# Designing a minibinder against a bacterial arsenite-transporting ATPase

The target ATPase: MDLYQRLKSRRLLVVTGKGGVGKSAMTAALGRSLAARGRRTLVLEVDPRENLHQLLDVPPSGGEVTRVAADLYLQNLKPKAVVDWLVDEKVPIPMLARRVKESPVYQRFVEGAPGLQEMAIIGHCLRVVSGQAFSRPRIDTVILDAPATGHGIYLLTAPRLFAEAITDGPFHHLAQQGADFVADPDDAGLVIVTLAEEMPVQEALELRQALAERFGRQPDLLITNGLYPPLPPDAAGAGDPLLELWRRRRRINEDELARLERDWQGPKVELPLLPIDRGPALIGALQERLEAVLLGPRGAA

The starting minibinder: MSELERLLDEFEEKMEAVMEEYDRRRRRRRRRRRDDDDDDDEEREEALYFLRKMVGNFEYLFQEMDNPRKRRR

Computed backbone of the complex, before any changes:
Amino acid sequence: MDLYQRLKSRRLLVVTGKGGVGKSAMTAALGRSLAARGRRTLVLEVDPRENLHQLLDVPPSGGEVTRVAADLYLQNLKPKAVVDWLVDEKVPIPMLARRVKESPVYQRFVEGAPGLQEMAIIGHCLRVVSGQAFSRPRIDTVILDAPATGHGIYLLTAPRLFAEAITDGPFHHLAQQGADFVADPDDAGLVIVTLAEEMPVQEALELRQALAERFGRQPDLLITNGLYPPLPPDAAGAGDPLLELWRRRRRINEDELARLERDWQGPKVELPLLPIDRGPALIGALQERLEAVLLGPRGAA
Amino acid sequence: MSELERLLDEFEEKMEAVMEEYDRRRRRRRRRRRDDDDDDDEEREEALYFLRKMVGNFEYLFQEMDNPRKRRR
Repeated sequence: MDLYQRLKSRRLLVVTGKGGVGKSAMTAALGRSLAARGRRTLVLEVDPRENLHQLLDVPPSGGEVTRVAADLYLQNLKPKAVVDWLVDEKVPIPMLARRVKESPVYQRFVEGAPGLQEMAIIGHCLRVVSGQAFSRPRIDTVILDAPATGHGIYLLTAPRLFAEAITDGPFHHLAQQGADFVADPDDAGLVIVTLAEEMPVQEALELRQALAERFGRQPDLLITNGLYPPLPPDAAGAGDPLLELWRRRRRINEDELARLERDWQGPKVELPLLPIDRGPALIGALQERLEAVLLGPRGAA
Repeated sequence: MSELERLLDEFEEKMEAVMEEYDRRRRRRRRRRRDDDDDDDEEREEALYFLRKMVGNFEYLFQEMDNPRKRRR
């Protein structure tokens, strides 16, 4: 099966990467690509800055699902809203449910309990693709722009942690459903966005190793973003500080691409640095470049 | 209602105690986080222990709120 078709078949794609790698723009570009090809797609972020709304030039929605284009939807999720929904589900008296949700200790629980926010995010993703989160639209695929403060492995481990901690009852059942969802390699996948620079590459290699060790799985795709194009060795402006900086950055890219060629196992693609300011034009250009590397002659790889 | 209010007060008290102890242990662990791989296993077991307690408090609360006799008091 070709790589693009594998990505398209997932009900959940977790897109991860450190800050500054272009993760959110790539998430939006992938979402546009899948939506254009028949997948009703929700691009999901959990960042209070609502970076995806800004990149797609749509108004903030306060956590509601927004239609961005045909078959393309956007939501900024607050994990507390998922936990609040569960309290509303389990506490039949609205005044008492409201008192629980307004309690300072409840807020501390939501913010501090180990794995709870990750569990809430995964639970929401499952409810969405199961048709249980919204009466409309129906969603085939969620593409999750993972929180920048961690890699996607934490999203994959939280349901298992909960299922181990809680042996029965309604929380165990929800945790087990979430764990089964993320453990299915045909249903959930991980896309890593990196730069061809020393630390981003090191972190991507460590994440691949952790995924293999903890889950016996591989990432669906590594995207190395922002590659500087090479300059001719004798380019005009020898001694120009800007050209020397460009050559130095390109040399770093080449060294780290060589490292990835030695040490990375699995599908990977490379995208160039694009001289386009953030916004819909950048997302469209990234979509075009991403589709070229995933759908072109290399799709047989 | 007054019985449900006592239930909520009890929940808040129990949860506060658990959250304070968890936060205290987490701060102590961060100060020595680079000693060896055994710290990762201890961190995971600690997370399981405290998560079980936190969720248990919620499960008790939900069970008691589903009891019609207690809701009517």

The binder lays two helices across a largely helical site. The target offers hydrophobic side chains, including Leu96, Phe109, Leu161, Phe162 and Phe171, alongside the charged Arg99, Arg108 and Glu164. Below, residues numbered up to 73 are the binder's, and all higher numbers are the target's.

All structures and binding effects here are computed, so read them as plausible estimates that have not been measured. Each step makes a substitution in the template, the best design so far.

## Arginine 69 to tyrosine

Q: What does changing arginine 69 to tyrosine do in the binder's tail?

A: Predicted affinity is about the same, and the template stands. Neither side chain holds a steady contact with the target, which probably explains the indifference.

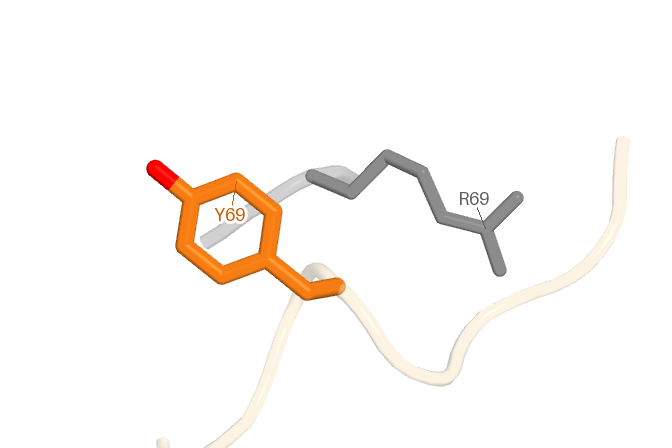
Arginine 69 to tyrosine, old side chain gray and new orange, with no target residue (otherwise blue) near enough to draw. Each close-up shows one of several predicted models, with close polar atoms joined by dashes; the text goes by what most predictions agree on, which may be fewer bonds.

## Arginine 71 to lysine

Q: Further along the tail, what comes of arginine 71 to lysine?

A: The variant comes out level in the prediction and is set aside. The positive charge is preserved, and neither residue settles against the target.

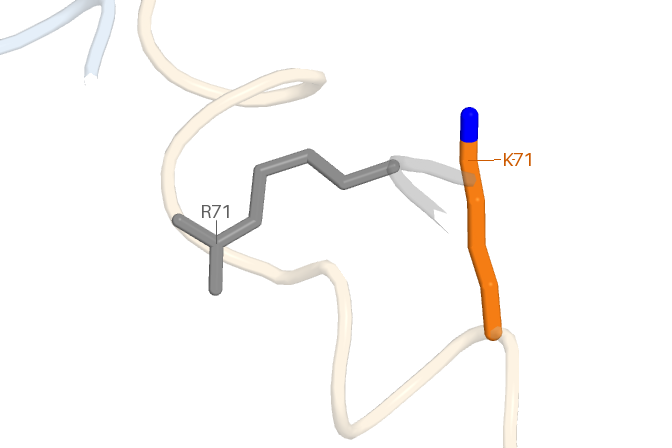
Arginine 71 to lysine, with the old binder overlaid on the new pose and no target residue nearby.

## Valine 55 to proline

Q: How does the second helix respond to valine 55 to proline?

A: Predicted affinity decreases sharply, so valine stays. Val55 rests against the target's Ile166 and Phe171, whereas the proline variant cannot be placed reliably. Proline lacks a backbone amide hydrogen and probably disrupts the helix.

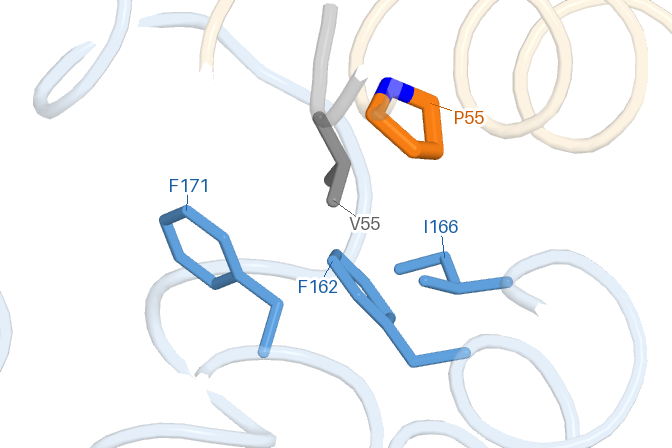
Valine 55 to proline, beside target Phe162, Ile166 and Phe171.

## Arginine 52 to leucine

Q: One turn earlier, what follows from arginine 52 to leucine?

A: The design is predicted to bind far more weakly and is dropped. Arg52 lies against the target's Ala165 and hydrogen-bonds to its backbone. Leucine's side chain cannot make that bond, a possible cause, though the variant's placement is too uncertain to tell.

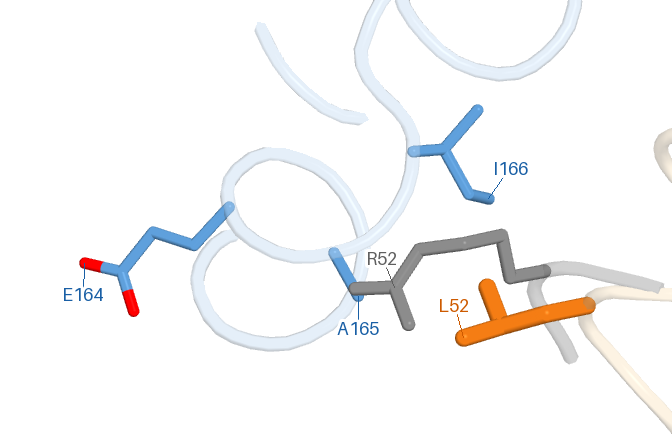
Arginine 52 to leucine, near target Glu164, Ala165 and Ile166.

## Methionine 1 to glutamine

Q: Does methionine 1 to glutamine matter at the start of the chain?

A: Predicted binding hardly moves, and methionine remains. Neither residue keeps in touch with the target here, so the added polarity seems to matter little.

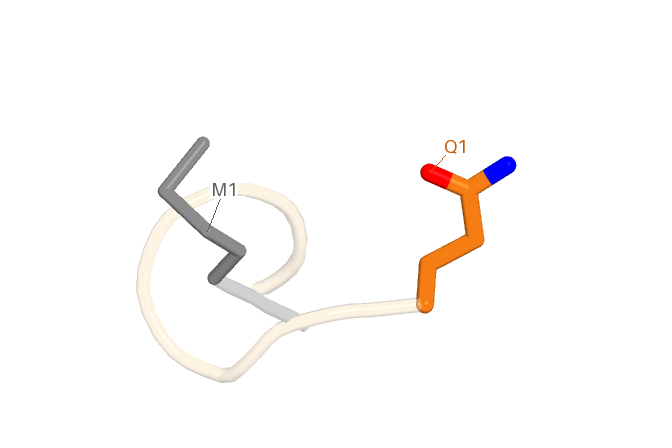
Methionine 1 to glutamine, with the old binder overlaid on the new pose and no target residue nearby.

## Leucine 48 to lysine

Q: What happens on changing leucine 48 to lysine in the second helix?

A: The variant is predicted to bind more tightly and becomes the template. Lys48 keeps leucine's contacts with the target's Leu161, Glu164 and Ala165, and adds a salt bridge to Glu164. Its hydrocarbon stem apparently stands in for leucine while its charged tip pairs with the acid. Binder Arg44 and Ala47 also gain contact with Leu161.

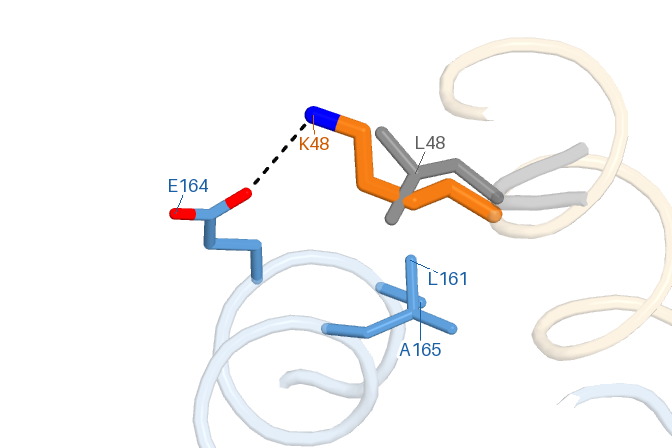
Leucine 48 to lysine, with target Leu161, Glu164 and Ala165.

## Phenylalanine 58 to leucine

Q: With Lys48 in place, how does phenylalanine 58 to leucine fare in the same helix?

A: The prediction is roughly a tie, so Phe58 stays. Its ring meets the target's Tyr106 and Phe109, while leucine reaches only Phe109. New contacts elsewhere, including a salt bridge from binder Glu5 to target Arg99, may compensate.

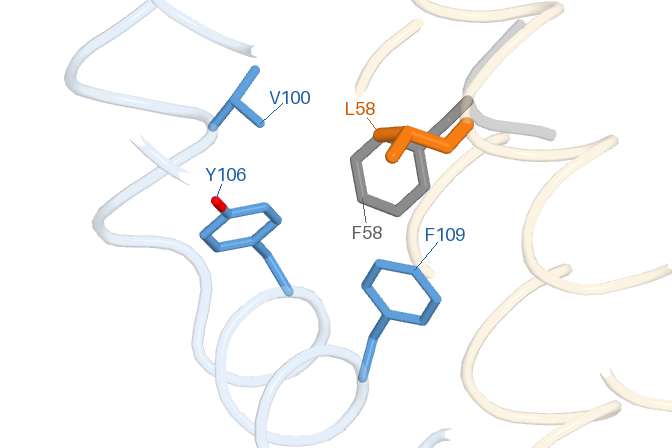
Phenylalanine 58 to leucine, near target Val100, Tyr106 and Phe109.

## Leucine 51 to alanine

Q: What is the effect of leucine 51 to alanine, midway along the second helix?

A: It comes out far behind in the prediction and is discarded. Leu51 nestles among the target's Pro114, Leu161, Phe162 and Ala165. Alanine loses Pro114 and only grazes the rest, probably leaving a hydrophobic hollow underfilled.

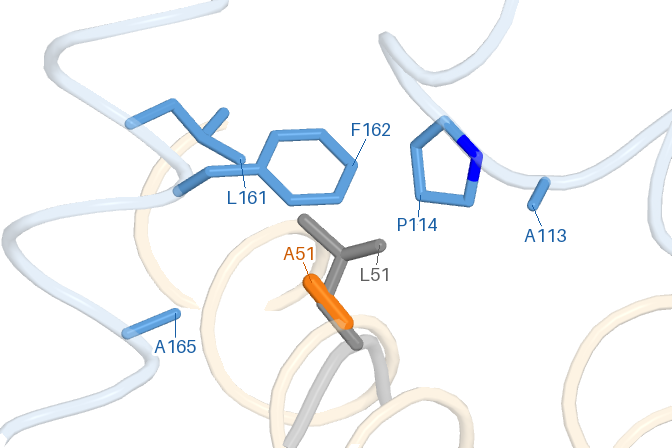
Leucine 51 to alanine, among target Pro114, Leu161, Phe162 and Ala165.

## Leucine 51 to isoleucine

Q: And what about leucine 51 to isoleucine?

A: Predicted affinity holds steady, and the template keeps leucine. Isoleucine touches the same target residues plus Ile166, suggesting that an aliphatic side chain of equal size fills the space comparably.

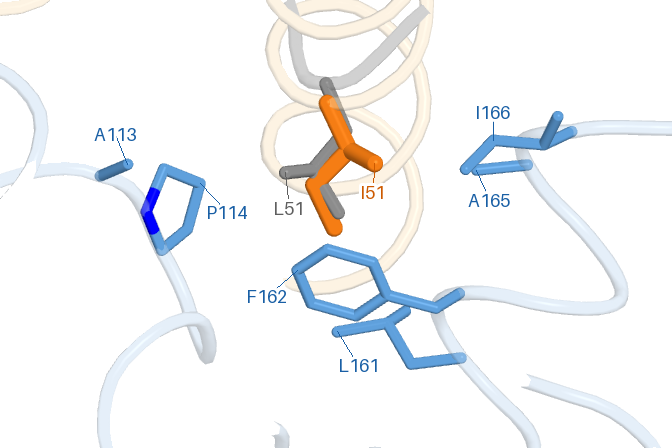
Leucine 51 to isoleucine, among target Pro114, Leu161, Phe162, Ala165 and Ile166.

## Glutamate 59 to lysine

Q: What does glutamate 59 to lysine, a charge reversal on the second helix, do?

A: Predicted affinity decreases greatly, so glutamate is retained. Glu59 only brushes the target's Ile166 and Asp168, and the lysine variant has no dependable modelled position. The contacts do not explain this, since a nearby aspartate might be expected to welcome lysine.

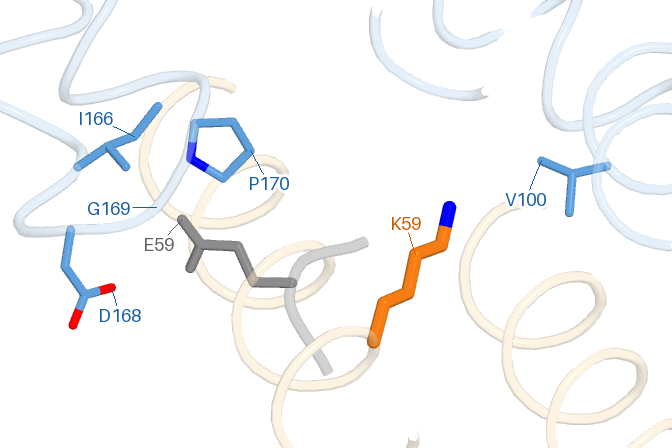
Glutamate 59 to lysine, overlaid on the earlier design's pose, near target Ile166, Asp168 and Pro170.

## Alanine 47 to leucine

Q: Earlier in that helix, how does alanine 47 to leucine turn out?

A: The variant is predicted to bind much more weakly and is not kept. Ala47 touches the target's Pro114 and Leu161, but leucine retains only Pro114, and the distant salt bridge from binder Asp9 to target Arg99 disappears. The binder may shift, though the contacts leave the size of the drop unexplained.

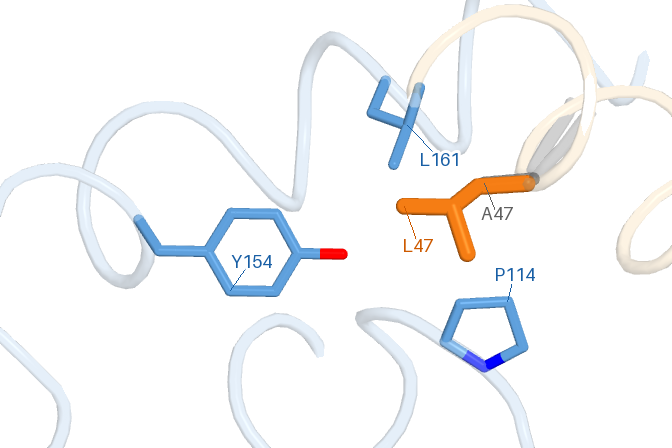
Alanine 47 to leucine, beside target Pro114, Tyr154 and Leu161.

## Leucine 51 to phenylalanine

Q: What does an aromatic ring do, on changing leucine 51 to phenylalanine?

A: This design comes out far behind in the prediction, and leucine stays. The ring keeps the target's Pro114 and Phe162 but trades Leu161 and Ala165 for Met119 and Ile166. Binder Arg44 also loses its salt bridge to target Glu164, suggesting that the bulkier residue displaces this stretch of helix.

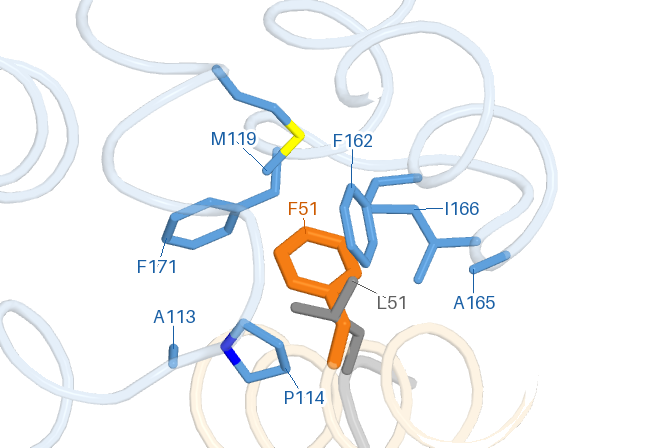
Leucine 51 to phenylalanine, among target Pro114, Met119, Phe162 and Ile166.

## Glutamate 12 to leucine

Q: On the first helix, what results from glutamate 12 to leucine?

A: Predicted affinity increases, making this the new template. Glu12 leans on the target's Val105, while leucine only skims Arg99, Ser103 and Val105. The benefit may be indirect: binder Leu8 and Phe11 now reach target Val100, and Met15 reaches Tyr106, although Ala47 and Leu51 lose some contact. Removing the charge perhaps lets this helix settle onto the hydrophobic surface.

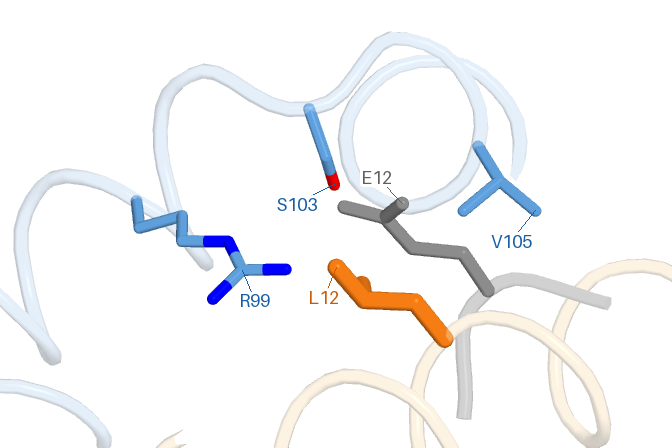
Glutamate 12 to leucine, near target Arg99, Ser103 and Val105.

## Methionine 65 to glutamate

Q: With Leu12 and Lys48 in place, what does methionine 65 to glutamate do late in the second helix?

A: The design is predicted to bind more weakly, so methionine remains. Met65 sits against the target's Val91 and Leu96, whereas glutamate finds no lasting partner. A carboxylate probably suits this nonpolar patch poorly.

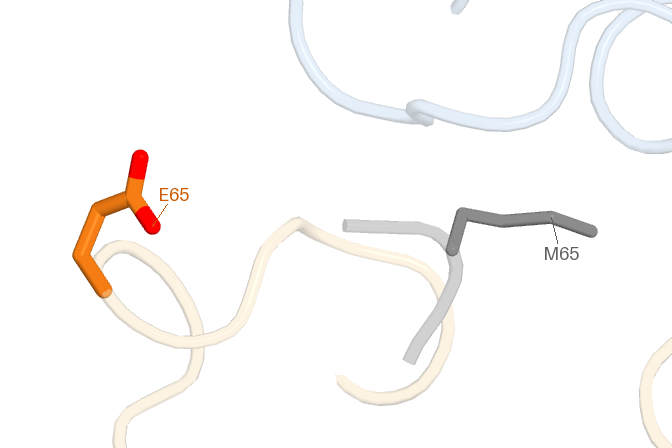
Methionine 65 to glutamate, with the old binder overlaid on the new pose and no target residue near enough to draw.

## Alanine 47 to glutamine

Q: How does alanine 47 to glutamine compare with the template?

A: They come out about even in the prediction, and alanine stays. In this template, either residue touches just the target's Pro114. Glutamine's tolerance suggests that size alone does not explain leucine's result, though the template has since changed.

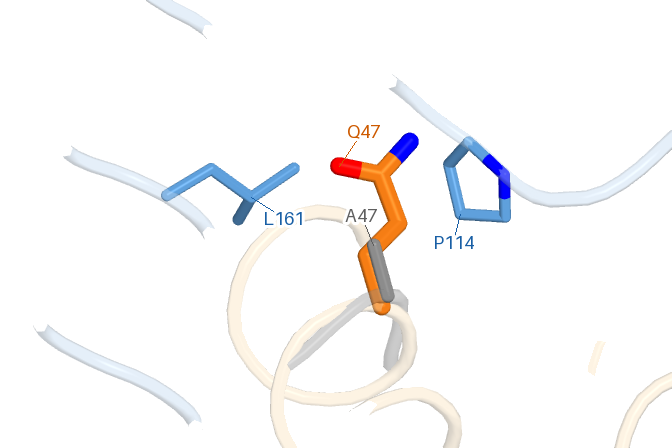
Alanine 47 to glutamine, beside target Pro114 and Leu161.

## Leucine 8 to isoleucine

Q: What follows from leucine 8 to isoleucine in the first helix?

A: Predicted affinity is essentially unchanged, so leucine is kept. Both isomers lie against the target's Leu96, Arg99 and Val100, and the position of the branch appears unimportant.

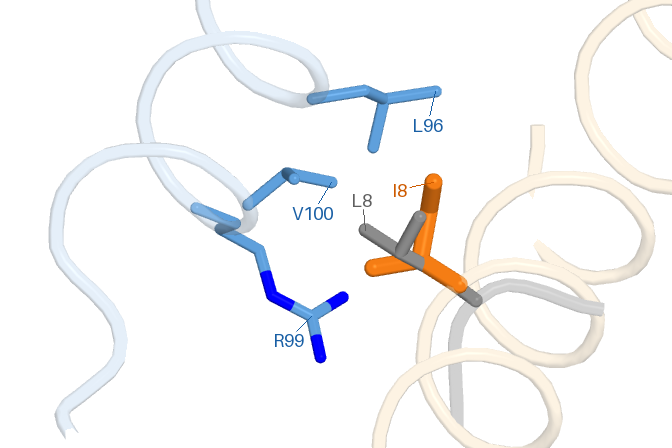
Leucine 8 to isoleucine, with target Leu96, Arg99 and Val100.

## Valine 55 to phenylalanine

Q: On the second helix, what comes of valine 55 to phenylalanine?

A: It is predicted to bind about as tightly, and the template stands. The ring keeps the target's Ile166 and Phe171 and adds Phe109 and Phe162, while binder Phe11 loses target Val100. There seems to be room here, but filling it brings no clear predicted gain.

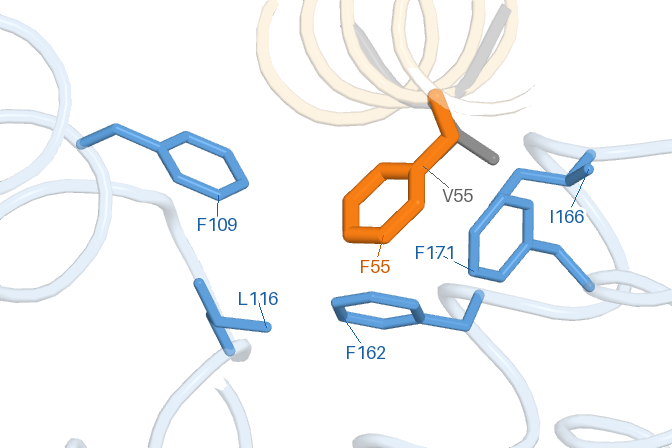
Valine 55 to phenylalanine, among target Phe109, Phe162, Ile166 and Phe171.

## The resulting design

The best design carries leucine 48 to lysine and glutamate 12 to leucine. It is predicted to bind far more tightly than the starting binder, with a confidently modelled interface.

Its sequence: MSELERLLDEFLEKMEAVMEEYDRRRRRRRRRRRDDDDDDDEEREEAKYFLRKMVGNFEYLFQEMDNPRKRRR

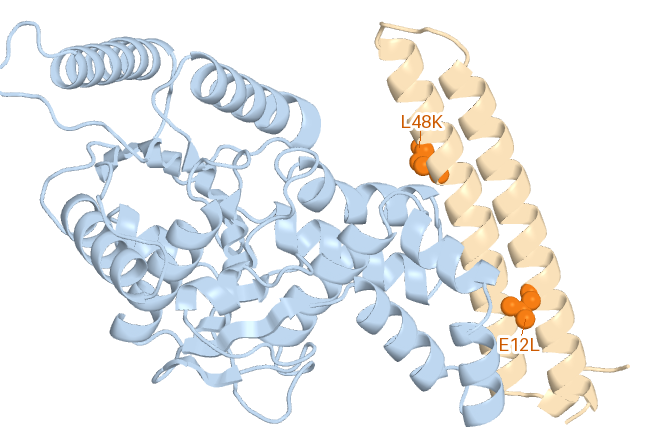
The final complex, with the target pale blue, the binder pale orange and the substituted Leu12 and Lys48 as orange spheres.

## What this target wants from a binder

The predictions favor a hydrophobic face bordered by complementary charges. On the binder's second helix, they favor a medium aliphatic residue, leucine or isoleucine, at 51 against target Leu161 and Phe162, and lysine at 48 to combine packing with a salt bridge to Glu164. Position 55 accepts valine or phenylalanine, 58 accepts phenylalanine or leucine, and 65 does better with methionine than glutamate.

On the first helix, they favor leucine over glutamate at 12 and accept leucine or isoleucine at 8. Binder Met15 and Met19 cover target Val105 and Phe109, while Asp9 and Glu16 pair with target Arg99 and Arg108, though no substitution tests these contacts directly.

The predictions argue against proline at 55, alanine or phenylalanine at 51, leucine at 47 or 52, and lysine at 59. The substitutions tried near the chain ends make little predicted difference.